# Swapping side chains on a minibinder for holo-[acyl-carrier-protein] synthase

The target is bacterial holo-[acyl-carrier-protein] synthase, the enzyme that attaches the phosphopantetheine arm to acyl carrier protein. The binding site is mostly helical and mixes greasy side chains with charged ones, many of them arginines.

Target sequence: MILGLGLDVAEIPRIRDSLARFGERFIRRVLTEAEAAGMPANDPASYVAARFAAKEAAAKALGTGFAQGVTQTSIEVVNLPSGAPQLRLHGKALEIASAMGVEKMHISLTHGRDIAAATVILEGAA

Starting binder, 87 residues: SDEIIKALLKNPTIMDHFLSGLADYPLPEELQDLIWKVILNGKSDEERKKYLIEFFKKAKEQGVDLKKLIKDIYEEHKEEFEKALSQ

Co-folded model of the target and the binder:
């Protein structure tokens, strides 16, 4: 059974401007340590924008947005060895997902020249 | 004052400078979280205004001197504010 669905689009120029303006403070507020370690040295904006969109999509799928203790770092994108993205939830996001009966989480990421997009599906038992 | 808040809400460049100064201002973690809510979750001018008002209300409840806070940020970033206002 689908318990939640989220879709979000992040504007890469807006993320680039935020990285330039706030630097490491922005990174620490948006990315987990593991995600920050994965940032490409050259043009990190699309990497960050994709994860920003993923976290927004996940928060929408949870039905909370960034409220009730759910933050950007409560939601983590982890790459499998294949390169495929997966979600990992922490803290209040994990607690809320467990209370909803979430058993599987599906994520897809893409980006073009100016946008990054993410979809999230939260799946539970029939 | 209301006039300063109105200027912040009308000018995106002034808002950006103010938010940068606000993020560096020594405030408790709860208030810092609200500042970052403005920065991260304010996708439109209306949302930024809404979240910034939420920050000001909470800060006042916690005894923060808002006039001093605004003055300190203005003085620390005076050149950026004056450049933005001269356009």
């Amino acid at each position: 059974m689908i318990l939640g669905l989220g879709l979000d689009v992040a504007e890469i120029p807006r993320i680039r401007d935020s990285l330039a303006r706030f630097g490491e403070r922005f990174i620490r507020r948006v990315l987990t340590e593991a995600e920050a370690a994965g940032m490409p040295a050259n043009d990190p904006a699309s990497y960050v924008a994709a994860r920003f969109a993923a976290k927004e999509a996940a928060a929408k799928a949870l039905g909370t947005g960034f409220a009730q203790g759910v933050t950007q770092t409560s939601i983590e994108v982890v790459n499998l060895p294949s390169g495929a993205p997966q979600l990992r939830l922490h803290g209040k996001a994990l607690e809320i997902a467990s209370a909803m009966g979430v058993e599987k989480m599906h994520i897809s990421l893409t980006h073009g020249r100016d946008i990054a997009a993410a979809t999230v599906i939260l799946e539970g038992a029939a | 004052s209301d006039e300063i808040i109105k200027a912040l809400l009308k000018n995106p460049t002034i808002m950006d400078h103010f938010l940068s100064g606000l993020a560096d201002y020594p405030l408790p973690e709860e208030l810092q979280d609200l500042i970052w809510k403005v920065i991260l979750n304010g996708k439109s001018d209306e949302e930024r205004k809404k979240y910034l008002i939420e920050f000001f209300k909470k800060a006042k409840e916690q005894g923060v001197d808002l006039k001093k806070l605004i003055k300190d940020i203005y003085e620390e970033h005076k050149e950026e504010f004056e450049k933005a206002l001269s356009q």

Nothing here is measured: the structures are predictions, and every binding outcome is inferred from them. Each mutant is made from the best design so far and compared with it.

## W36K + F55Y

The binder's W36, on helix 3, lies against the target's F22, R25, F26 and R29, while its F55, on helix 4, makes no lasting target contact. Does W36K + F55Y improve predicted affinity?

No, predicted affinity is far poorer, and no reliable pose emerges. Lysine would put a positive charge beside target arginines and remove a broad aromatic surface. That is the likelier cause, though F55Y may contribute.

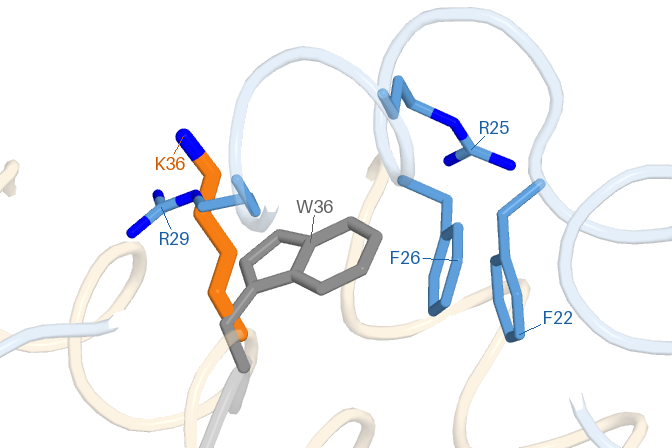
W36K by target F22, R25, F26 and R29, with the mutant laid onto the earlier pose (old side chain gray, new one orange, target residues blue). In every panel, a dashed line is a polar contact in that particular model; a bond that most other predictions lack is treated as absent in the text.

## A23G + D24F

On binder helix 2, A23 grazes the target's R25 and D24 forms a salt bridge with it. Does the A23G + D24F mutant hold on as well in the model?

No, it is predicted to hold less well. G23 hydrogen-bonds to R25 through the backbone, and F24 rests on the target's F22 and R25. These gains may not repay the lost salt bridge and glycine's tendency to loosen a helix.

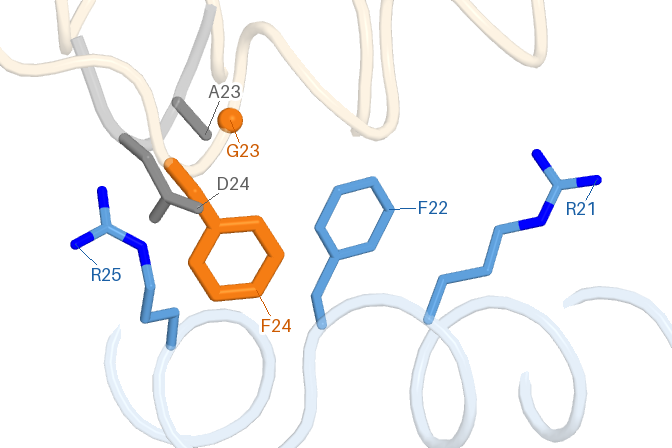
D24F and A23G with target R21, F22 and R25.

## L40E

The binder's L40, on helix 3, nestles against the target's F26 and V30 and makes a backbone hydrogen bond to its R14. How should L40E rank in predicted binding?

Far below the best design so far, with no dependable pose. Burying a carboxylate among greasy side chains probably costs too much, since it must shed its water.

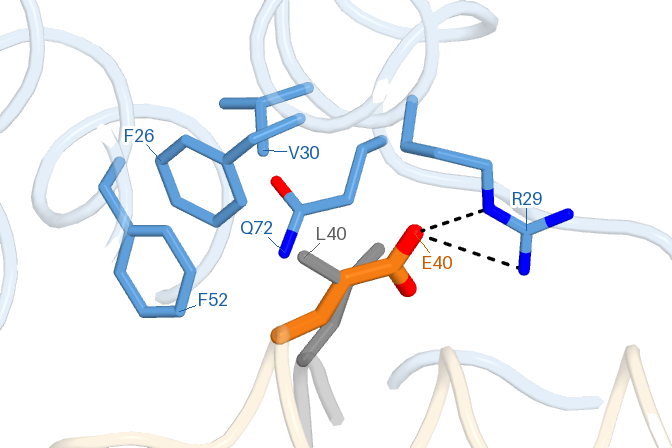
L40E with target F26, R29, V30, F52 and Q72.

## D16S + L40P

The binder's D16, on helix 2, only brushes the target's R21, while L40 sits against the target's F26 and V30. Is D16S + L40P likely to harm binding?

Yes, it is predicted to be very harmful, and the model finds no convincing pose. Proline could distort helix 3 as well as remove leucine's packing, although the share due to D16S is unknown.

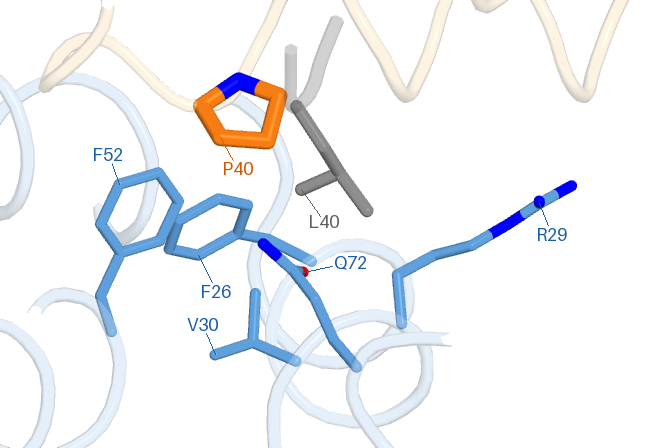
L40P with target F26, R29, V30, F52 and Q72.

## D16N

The binder's D16 makes only glancing contact with the target's R21. Does D16N give better predicted affinity?

No, predicted affinity is about equal, and the swap is not kept. N16 settles against R21, but apparently neither this contact nor the lost charge matters much.

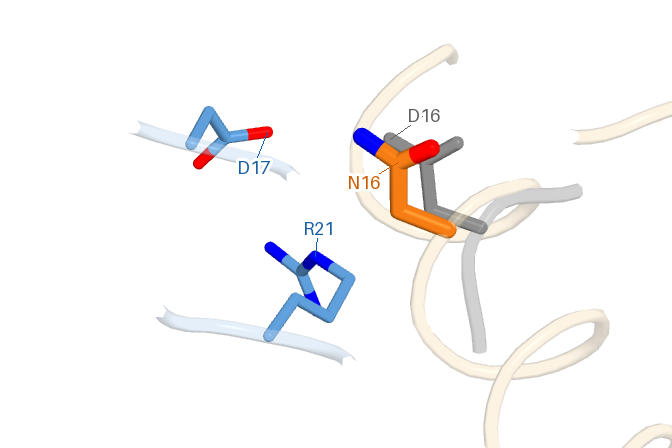
D16N with target D17 and R21.

## L19W + W36Q

The binder's L19, on helix 2, skims the target's F22, and W36 covers the target's F22, R25, F26 and R29. Is the L19W + W36Q mutant expected to hold on as well?

No, its predicted hold is weaker and its pose is uncertain. Glutamine probably cannot replace the broad ring at 36, and a tryptophan at 19 does not make up for it and may itself crowd the interface.

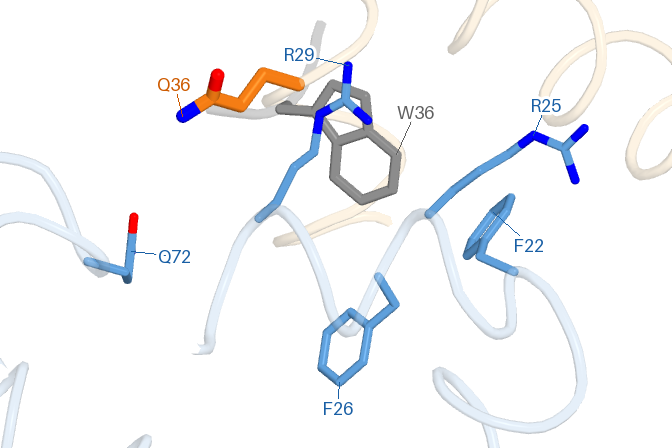
W36Q with target F22, R25, F26, R29 and Q72.

## D24S + L40F

The binder's D24 pairs with the target's R25, and L40 contacts the target's F26 and V30. Where should D24S + L40F rank in predicted binding?

Far below the best design so far, without a trustworthy pose. Serine gives up the salt bridge while phenylalanine adds bulk where leucine fits. Either or both could be responsible.

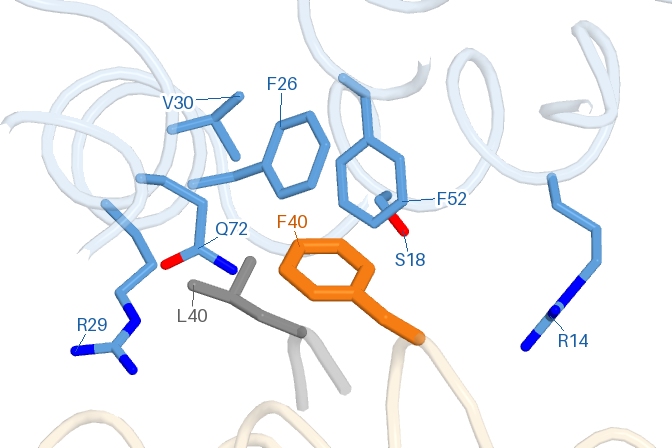
L40F with target R14, S18, F26, R29, V30, F52 and Q72.

## K43F

The binder's K43, in the loop after helix 3, forms salt bridges with the target's D8 and E56. Is K43F likely to harm binding?

Yes, it is predicted to be harmful. F43 finds no lasting partner, and the binder's N41 loses its hydrogen bond to the target's Q72. This acidic corner of the target seems to favor a positive side chain over a greasy one.

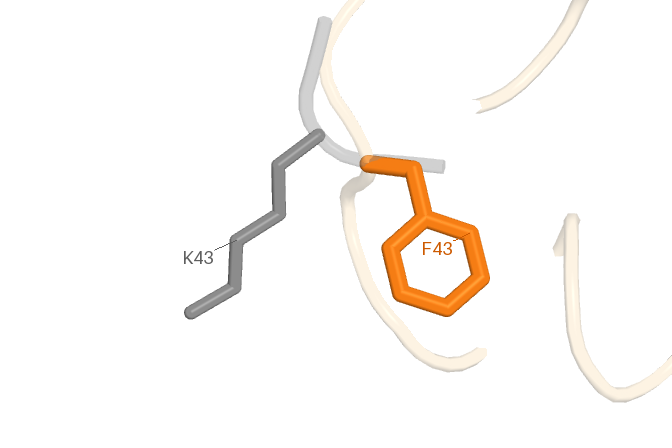
K43F, with the old binder laid onto the new pose and no target residue near enough to draw.

## W36E

The binder's W36 spans the target's F22 and F26 and the neighboring R25 and R29. Does W36E raise predicted affinity?

No, predicted affinity is far poorer, with no reliable pose. Glutamate might seem a match for arginines, but it fares badly, as did the mutants carrying lysine or glutamine here. The position appears to need tryptophan's large, flat surface more than any charge.

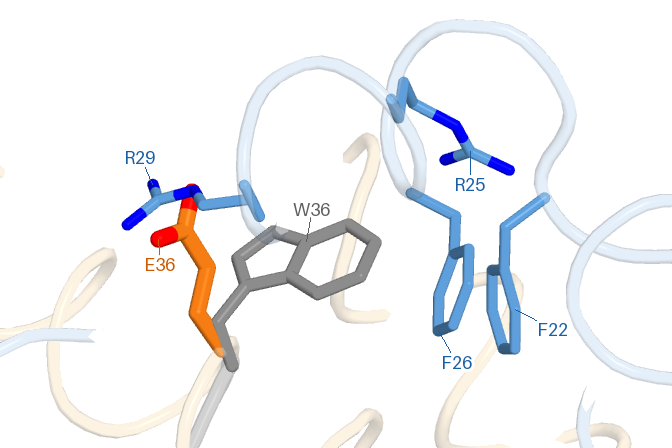
W36E by target F22, R25, F26 and R29, with the mutant laid onto the earlier pose.

## D16W + D33N

The binder's D16 lightly touches the target's R21, and its D33, on helix 3, forms a salt bridge with the target's R29. Does the D16W + D33N mutant hold on as well in the model?

Yes, it is predicted to hold even better, and both swaps are carried forward. W16 lies against the target's R21 and F22, while N33 keeps a hydrogen bond to R29. The binder's S20 gains hydrogen bonds to the target's R25, and L40 reaches the target's F52, though the binder's N41 and K43 lose their links to Q72 and D8. Added aromatic packing is a plausible reason, but neither swap is tested alone.

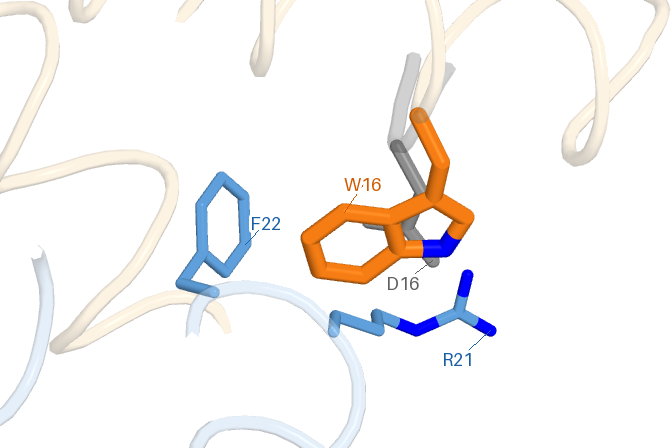
D16W with target R21 and F22.

## N33E + N41A

The binder's N33 hydrogen-bonds to the target's R29, and its N41, on helix 3, now bonds to the target's E56. How should N33E + N41A rank in predicted binding?

Below the best design so far. E33 restores a salt bridge to R29, but A41 has no steady contact. Hydrogen bonds from the binder's S20 and L40 to the target's R25 and R14 also vanish. Those losses may outweigh the new charge pair.

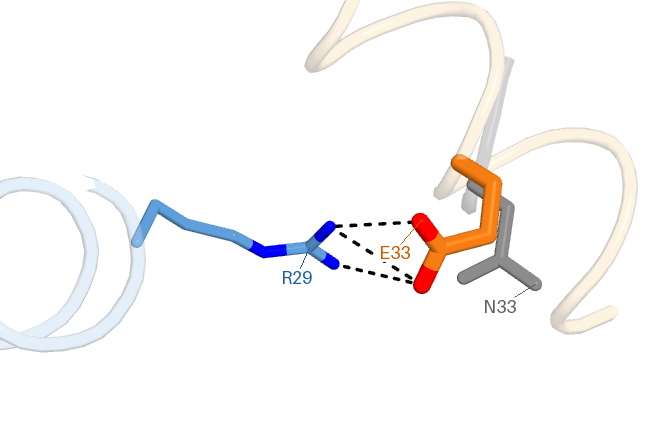
N33E with target R29, the old binder laid onto the new pose.

## A23D + L40E

The binder's A23 grazes the target's R25, while L40 fits against the target's F26, V30 and F52. Is A23D + L40E likely to harm binding?

Yes, it is predicted to be very harmful, leaving no credible pose. L40E did as much alone earlier, so a buried charge probably suffices to explain this, and little is learned about A23D.

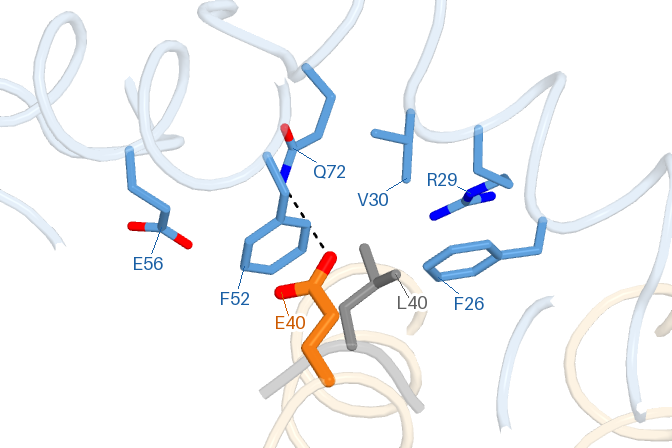
L40E with target F26, R29, V30, F52, E56 and Q72.

## W16S + N33K

The binder's W16 rests on the target's R21 and F22, and N33 bonds to the target's R29. Does W16S + N33K improve predicted affinity?

No, predicted affinity is far poorer, and the pose is unresolved. Serine removes the aromatic packing, and lysine may repel R29. Their separate effects cannot be told apart.

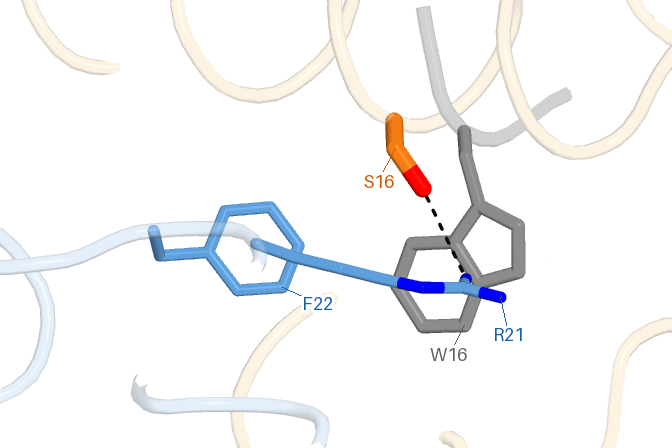
W16S with target R21 and F22.

## L40F

The binder's L40 meets the target's F26, V30 and F52, with a backbone hydrogen bond to its R14. Is the L40F mutant expected to hold on as well?

No, it is predicted to hold less well. F40 keeps those contacts and adds the target's R29 and Q72, while the binder's E29 gains a salt bridge to the target's R29. The contacts do not explain the drop; the rigid ring may simply fit less comfortably than leucine.

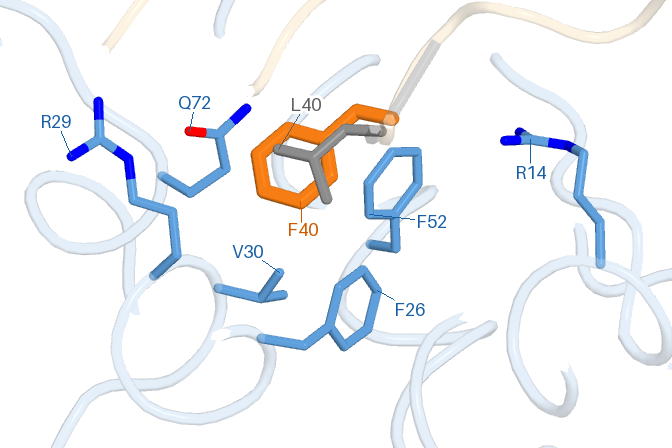
L40F with target R14, F26, R29, V30, F52 and Q72.

## S20V

The binder's S20, on helix 2, hydrogen-bonds to the target's R25. Where should S20V rank in predicted binding?

Above the best design so far, so it is carried forward. V20 trades those bonds for packing against the target's R21 and F22. The binder's A23 now meets F22 too, its G42 makes a backbone hydrogen bond to the target's R14, and its N41 switches from the target's E56 back to Q72. Covering F22 with nonpolar surface seems worth more than serine's hydrogen bonds.

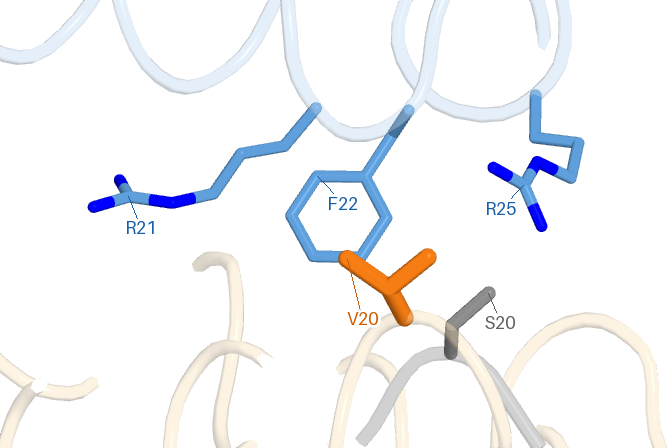
S20V with target R21, F22 and R25.

## L19S + N41K

The binder's L19 just reaches the target's F22, and N41 hydrogen-bonds to the target's Q72. Is L19S + N41K likely to harm binding?

Yes, it is predicted to be very harmful, with no dependable pose. Lysine may disrupt the bond to Q72, and losing leucine could weaken the binder's own helix packing. Both explanations are tentative.

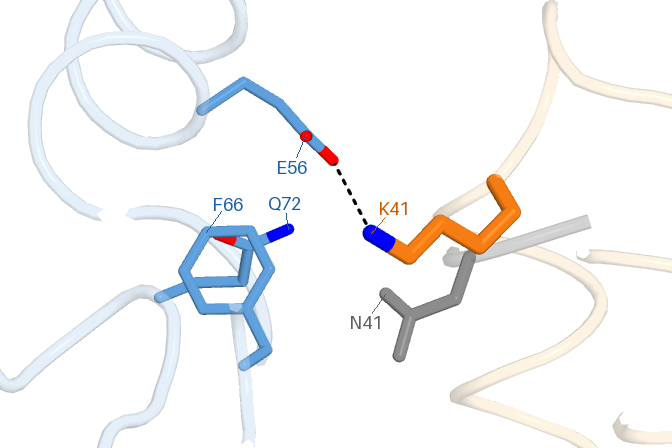
N41K with target E56, F66 and Q72.

## V20S + A23Y

The binder's V20 contacts the target's R21 and F22, and A23 also sits against F22. Does V20S + A23Y give better predicted affinity?

No, predicted affinity is far poorer, and no convincing pose appears. Returning to serine undoes a gain, but the earlier design with S20 still docked and differs from this one only at 23. Tyrosine is therefore probably too bulky there.

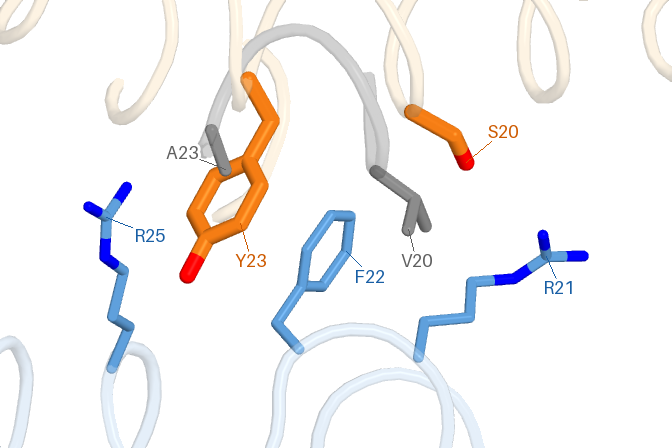
A23Y and V20S with target R21, F22 and R25.

## H17E + A23V

The binder's H17, on helix 2, has no lasting target contact, while A23 touches the target's F22. Does the H17E + A23V mutant hold on as well in the model?

Yes, it is predicted to hold even better, and both swaps are kept. V23 contacts the target's F22 and R25, and the binder's L19 closes onto F22. Modest extra bulk at 23 is a plausible reason. The binder's E17 makes no steady contact, though its charge could help at a distance near this arginine-rich site.

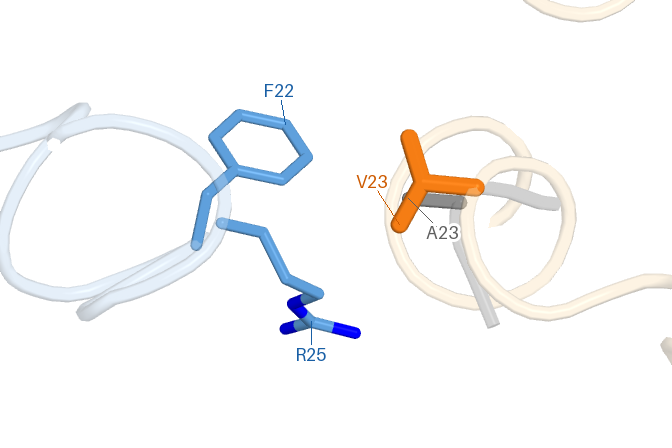
A23V with target F22 and R25.

## L40A + N41F

The binder's L40 now leans on the target's F26 and Q72, and N41 hydrogen-bonds to Q72. How should L40A + N41F rank in predicted binding?

Far below the best design so far, without a reliable pose. Alanine probably leaves a gap beside F26, and phenylalanine cannot make asparagine's hydrogen bond. Either could drive the loss.

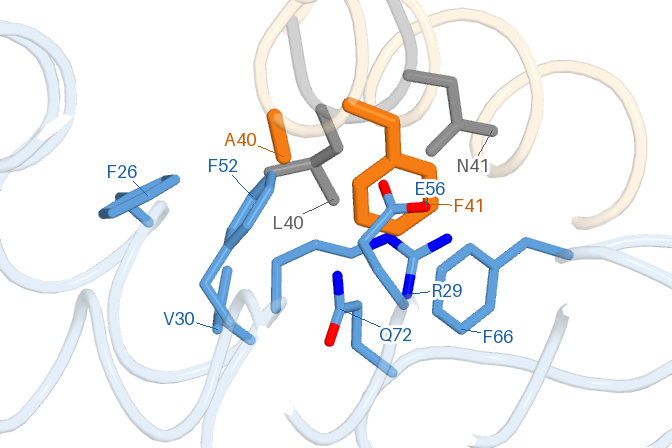
L40A and N41F with target F26, R29, V30, F52, E56, F66 and Q72.

## What does this target want from a binder?

The best design overall carries D16W + H17E + S20V + A23V + D33N. It ranks far above the start in predicted binding, and its interface is modelled with confidence.

Final binder: SDEIIKALLKNPTIMWEFLVGLVDYPLPEELQNLIWKVILNGKSDEERKKYLIEFFKKAKEQGVDLKKLIKDIYEEHKEEFEKALSQ

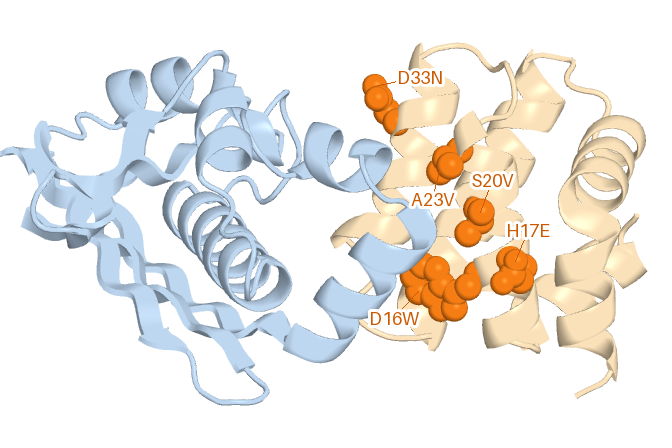
The whole final complex, with the target pale blue, the binder pale orange and side chains that differ from the start as orange spheres.

The predictions favor a nonpolar core over the target's F22 and F26. On binder helix 3, that means a broad aromatic W36 and an aliphatic L40, supported by I39. On helix 2, they favor W16, L19 and compact valines at 20 and 23, which together cover the target's F22 and the flanks of R21 and R25. Of the kept swaps, only S20V shows its benefit in isolation.

Around this core, the predictions favor matched polar partners: the binder's D24 for the target's R25, N33 for R29, N41 for Q72, and a positive K43 for D8 and E56. Of these, only K43 is tested alone.

They disfavor charge at binder positions 36 and 40, phenylalanine at 40 or 43, and tyrosine at 23. Proline or alanine at 40 and lysine at 33 or 41 also look risky, though each appears only alongside another swap. Extra contacts alone do not ensure better predicted binding, as L40F shows: the side chain has to suit the space in both shape and chemistry.